Student: The target is a YdhG-like domain-containing protein: MSSENKTQPTEADVIEFINQVENAQRREDALVLLDMFKDITGEQPVLWGSSIIGFGTYTYALASGKKQAFMRSGFSPRKQNLSVYVGAGMAEKPELMENLGKHKTSKACLYINKLADVDLAVLASIIKSDIAVMNLRYPE

The starting minibinder is: GISRAELEEFIALAPPLEGFARSYLDKPSEDVREMARDVFEALAAGMDKEQARRARRLFRKIMGEDQ

Co-folded model of the target and the binder:
Amino acid sequence: MSSENKTQPTEADVIEFINQVENAQRREDALVLLDMFKDITGEQPVLWGSSIIGFGTYTYALASGKKQAFMRSGFSPRKQNLSVYVGAGMAEKPELMENLGKHKTSKACLYINKLADVDLAVLASIIKSDIAVMNLRYPE
Amino acid sequence: GISRAELEEFIALAPPLEGFARSYLDKPSEDVREMARDVFEALAAGMDKEQARRARRLFRKIMGEDQ
């Protein structure tokens, strides 16, 4: 028996969430990222949990044989940064990070204070790399 | 702290958090921890009760919230 991480599907819910982001620059940047992810993935945005904007889904198997779903990629406008969930993309093409601009990373996420700090074409390439890896890794 | 076996068990329960789990040793910033918490809760919403309980216990160890 499989289960899914179900959320309320609408771009309207995602837009409403972004509009509640207090920092005006981060709110504007989140709208740019939203459009960038939509264009790259061809997917509608979905709110995962309370604050994570996801694009696409993939299914993974647990040791029990149960299947779970999660977003292929996405981002979250946070109080102190834009968190971009592109760990697979960064791991696949780490050389892209050299030309990105000001950022911090963890294995799972790229953290950017504002989009003006980075080269948007390089950011788009990182997102594309992540989606390409995720598509190969999880064809479903 | 968390043992290597426990770390691998957590990753098997919550694969989308592998990157966070493996970087825990570097004491992540509060922003990183808050993001990981939000991702965990989104995943836990889709887990059955027993799976969620075990995953949450391991996640707390990774976050440094257990003795």

Tutor: Every structure and outcome here comes from computation, not from measurement.

Student: How does the binder mutation A42I alter the interaction?

Tutor: The predicted interaction is enhanced. In the binder's third helix, A42 touches only target W48, while isoleucine also reaches G49 and F70, probably filling this aromatic patch better. Elsewhere, binder F20 and S23 gain contacts, and V39 and D48 lose some. This design becomes the template, the best so far, on which the next is built and judged.

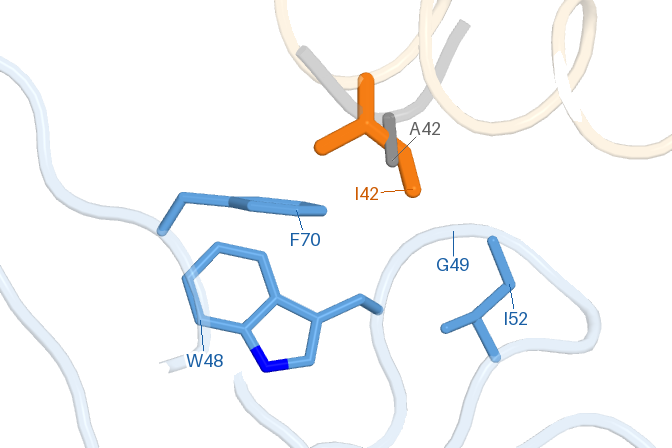
A42I is shown with the old side chain gray, the new one orange, and target W48, G49, I52 and F70 blue. Here and below, any dashes link polar atoms that lie close in one sampled model; the text follows the consensus of the predictions, so the two can differ.

Student: How does binding shift, if at all, with I42L?

Tutor: It shifts downward in the prediction. Leucine keeps target W48 and G49 but loses F70, suggesting that isoleucine's branching matters as well as its size. I42 stays.

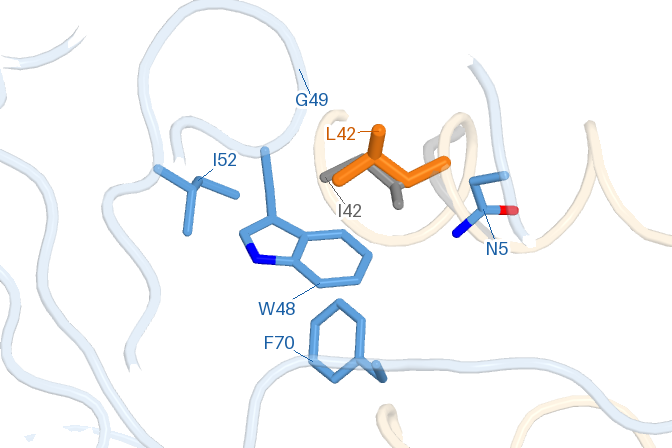
I42L is shown with target W48, G49, I52 and F70.

Student: Rate F20R as a modification to binding.

Tutor: Beneficial, the prediction says. F20, in the binder's second helix, rests against target Y85, A108 and C109. Arginine finds no steady partner, and binder S23 loses its hydrogen bond to the target K107 backbone. The contacts don't explain the gain, but R20 enters the template.

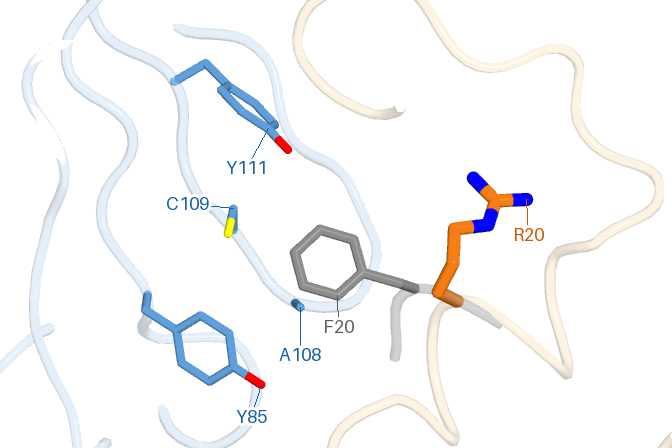
F20R is shown with target Y85, A108, C109 and Y111.

Student: Is P15L an upgrade?

Tutor: No, a large predicted downgrade. Binder P15, in the second helix, lies against target Y60, and with leucine the binder cannot be placed reliably. Proline's compact ring may set the local shape.

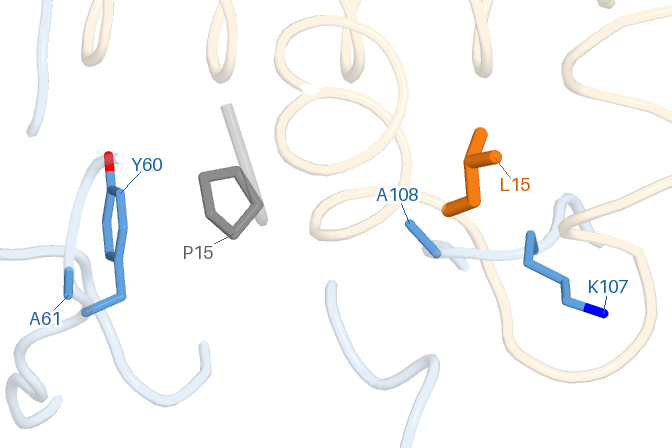
P15L is laid onto the template's pose near target Y60, A61, K107 and A108.

Student: Say whether M35D raises binding.

Tutor: It doesn't; it lowers predicted binding. Binder M35, in the third helix, nestles among target I52, S76, R78, S83 and C109. Aspartate instead forms a salt bridge with R78 and hydrogen bonds to S83, Y85 and Y111, while binder P16 loses its backbone bond to target Y85. The new bonds probably cannot repay the lost packing and the cost of burying a charge.

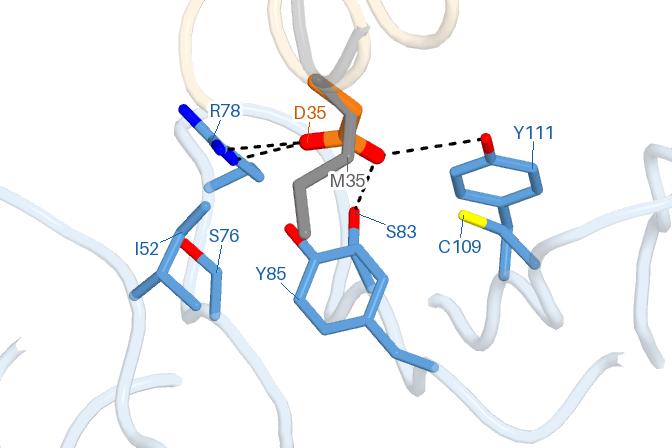
M35D is shown with target I52, R78, S83, Y85 and Y111.

Student: Up, down or flat: how does P16I affect binding?

Tutor: Sharply down, as modelled. Binder P16 sits against target Y60 and F70, and its backbone hydrogen-bonds to Y85. Isoleucine yields no trustworthy complex, perhaps because that arrangement depends on proline's constrained backbone.

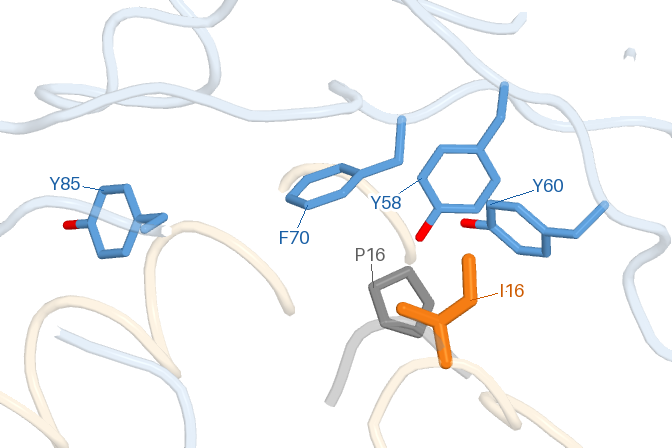
P16I is shown with target Y58, Y60, F70 and Y85.

Student: How do E34Q and M47S together alter the interaction?

Tutor: The predicted interaction is greatly diminished. Binder E34, in the third helix, only grazes target R78, and binder M47, in the following loop, only brushes target Q68. Such light contacts don't explain why the binding mode becomes uncertain, and neither mutation can be blamed alone.

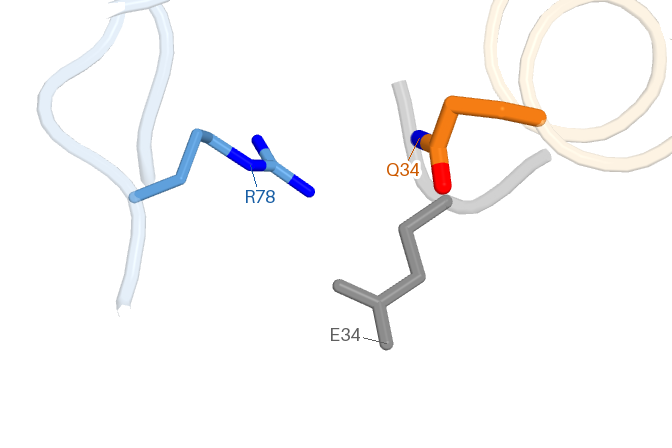
E34Q is laid onto the template's pose beside target R78.

Student: How does binding shift with L43W and G46N?

Tutor: It shifts far downward in the prediction. In the binder's third helix, L43 meets target F70, and the G46 backbone hydrogen-bonds to target Q68. The variant has no dependable placement; either larger side chain might crowd this region.

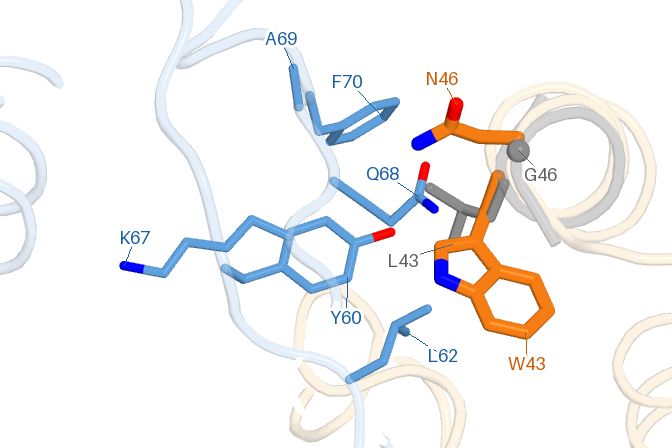
L43W and G46N are laid onto the template's pose near target Y60, Q68, A69 and F70.

Student: How would you rate G46Q?

Tutor: Most likely beneficial to modelled binding. Glycine's backbone bond gives way to a glutamine that lies along target Q68 and hydrogen-bonds to the backbone of A69. Binder M47 also settles against target Q68. Glutamine's reach and amide seem to suit this target strand, and Q46 joins the template.

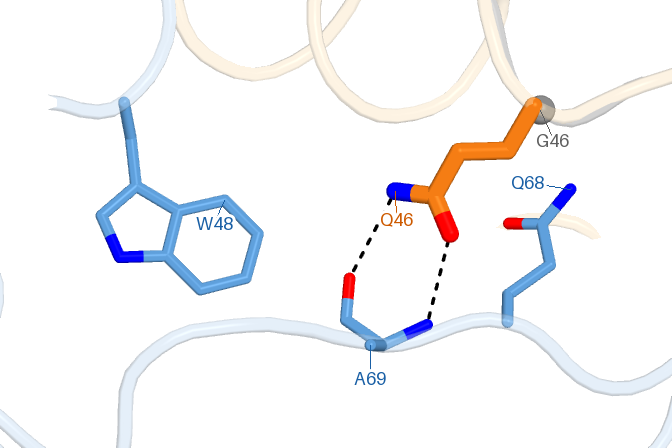
G46Q is shown with target W48, Q68 and A69.

Student: Is V32R an upgrade?

Tutor: No, a steep computed downgrade. Binder V32, in the third helix, fits against target S106 and Y111, whereas arginine only skims them and T105. Despite some new contacts elsewhere, binder P16 and D31 lose their hydrogen bonds to target Y85 and N81, respectively. A long, charged side chain probably suits this spot poorly.

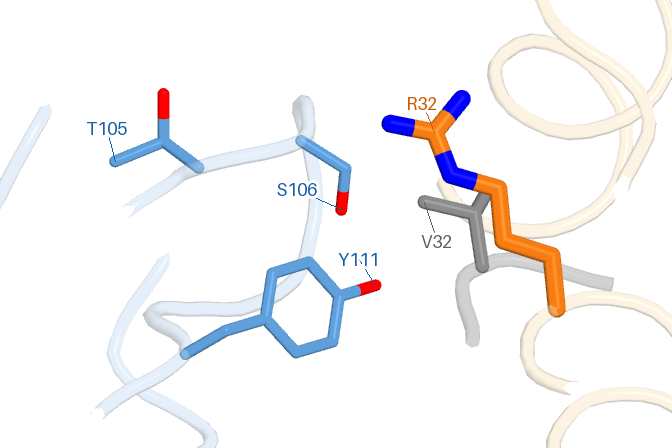
V32R is shown with target T105, S106 and Y111.

Student: Does D38P raise binding?

Tutor: It doesn't; predicted binding falls greatly. Binder D38 forms a salt bridge with target R78, and the proline variant has no reliable pose. Proline removes the charge and may also kink the third helix.

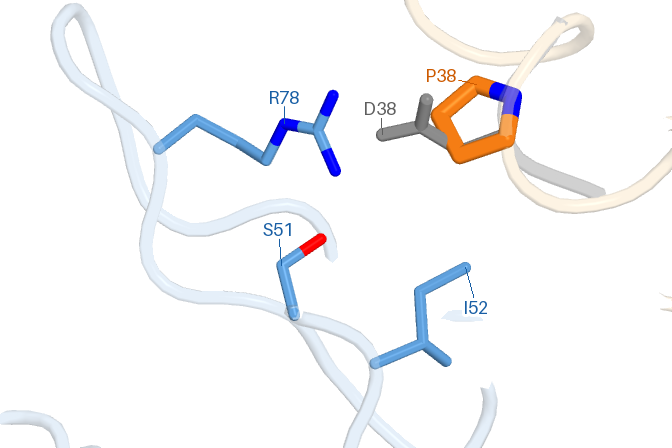
D38P is laid onto the template's pose near target S51, I52 and R78.

Student: Up, down or flat for L43S with Q46M?

Tutor: Far down, by prediction. Serine shrinks the side chain that covers target F70, and methionine lacks the amide suited to the target A69 backbone. Either loss could matter, and the new complex is too uncertain to interpret.

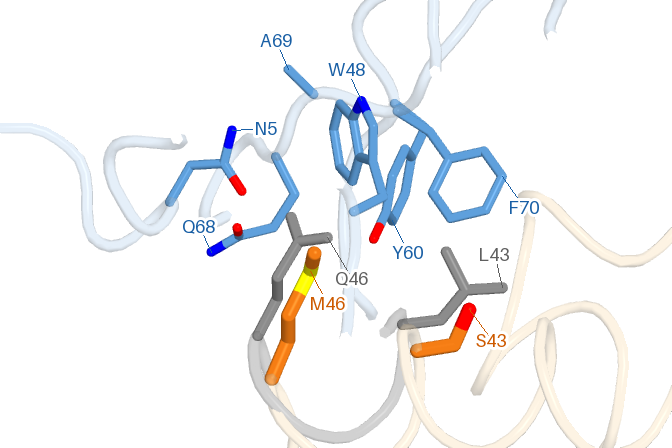
L43S and Q46M are shown with target W48, Q68, A69 and F70.

Student: How do E34L and D38N alter the interaction?

Tutor: The computed interaction is much diminished. Both remove a negative charge near target R78, which binder D38 pairs with and E34 lightly touches. No convincing pose emerges. Lost charge attraction is plausible, but the two effects cannot be separated.

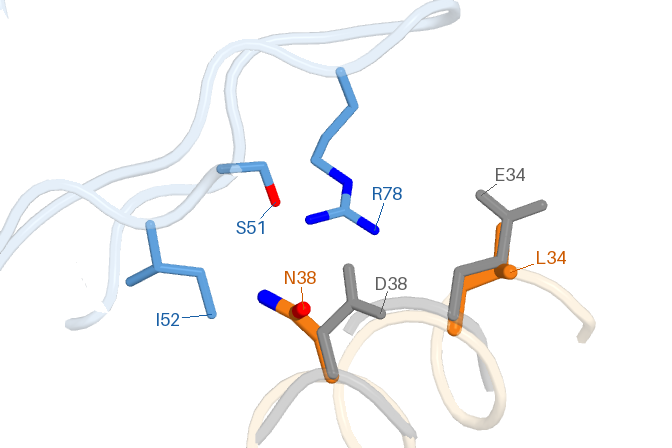
E34L and D38N are laid onto the template's pose near target S51, I52 and R78.

Student: How does binding shift, if at all, with P15F?

Tutor: It is expected to shift far downward. Phenylalanine could in principle stack on target Y60, where proline rests, but like leucine it leaves the binder's placement unresolved. Proline's shape seems more useful here than hydrophobic bulk.

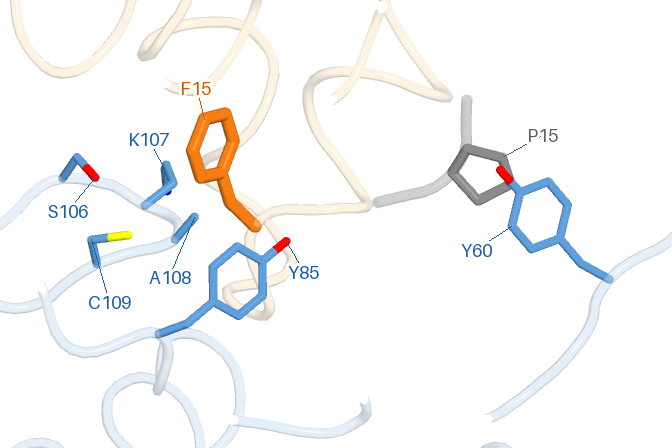
P15F is laid onto the template's pose near target Y60, Y85, K107 and A108.

Student: Rate P16W combined with M47H.

Tutor: Very harmful, the prediction suggests. The mutations replace the proline against target Y60 and F70 and the methionine against target Q68, and no credible complex results. P16I makes the loss of proline a suspect, though M47H may contribute.

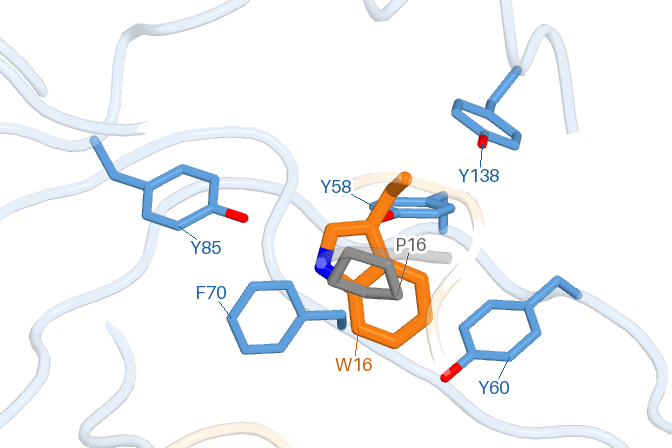
P16W is laid onto the template's pose near target Y58, Y60, F70 and Y85.

Student: Is D26E an upgrade?

Tutor: No, more of a predicted sidegrade. Neither acid at this position in the binder's second helix holds a steady target contact, and binder M47 slips off target Q68. The template keeps D26.

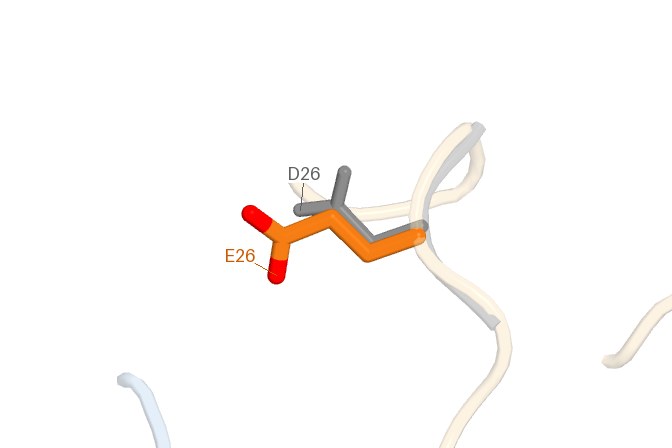
D26E is shown with no target residue close enough to draw.

Student: Say whether R20F with D26E raises binding.

Tutor: It does, in the prediction. Where R20 and D26 have no steady partners, F20 covers target Y85, A108 and C109, and E26 forms a salt bridge with target K107. Binder R22 also meets that lysine, and binder S23 touches target S106 and hydrogen-bonds to the K107 backbone. Binder V32 and M47 lose their respective contacts with target S106 and Q68.

D26E alone is neutral, and arginine beats phenylalanine in an earlier template, so context appears to matter. Perhaps F20 seats the helix where the longer acid can reach the lysine. Both mutations are kept.

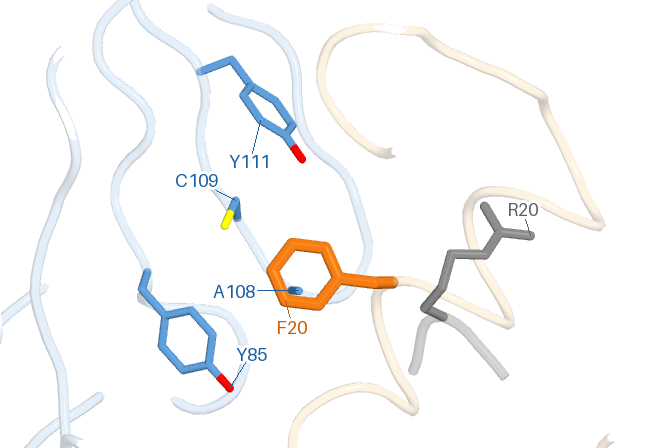
R20F is shown with target Y85, A108, C109 and Y111.

Student: Which design is best overall?

Tutor: That one, with a confidently modelled interface and far better predicted binding than the start. It carries D26E, A42I and G46Q, with F20 restored: GISRAELEEFIALAPPLEGFARSYLEKPSEDVREMARDVFEILAAQMDKEQARRARRLFRKIMGEDQ

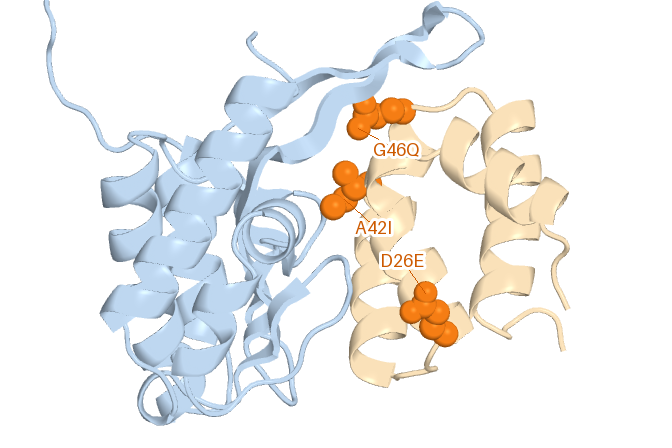
The final complex shows the target pale blue, the binder pale orange, and the side chains that differ from the start as orange spheres.

Student: What does this target want from a binder?

Tutor: The predictions favor prolines at binder positions 15 and 16 against the aromatic surface around target Y60. Along the third helix they favor well-fitted hydrophobic side chains: V32 against target Y111, M35 reaching target I52 and C109, and I42 spanning target W48 and F70. Binder V39 and L43 also cover F70, though neither is changed in isolation.

Around that core, they favor an acidic D38 for target R78, Q46 for the target A69 backbone, and F20 together with E26 beside the target's K107 loop. They disfavor replacing either proline, putting aspartate at 35 or arginine at 32, swapping I42 for leucine, placing proline at 38, and stripping the acids that face target R78.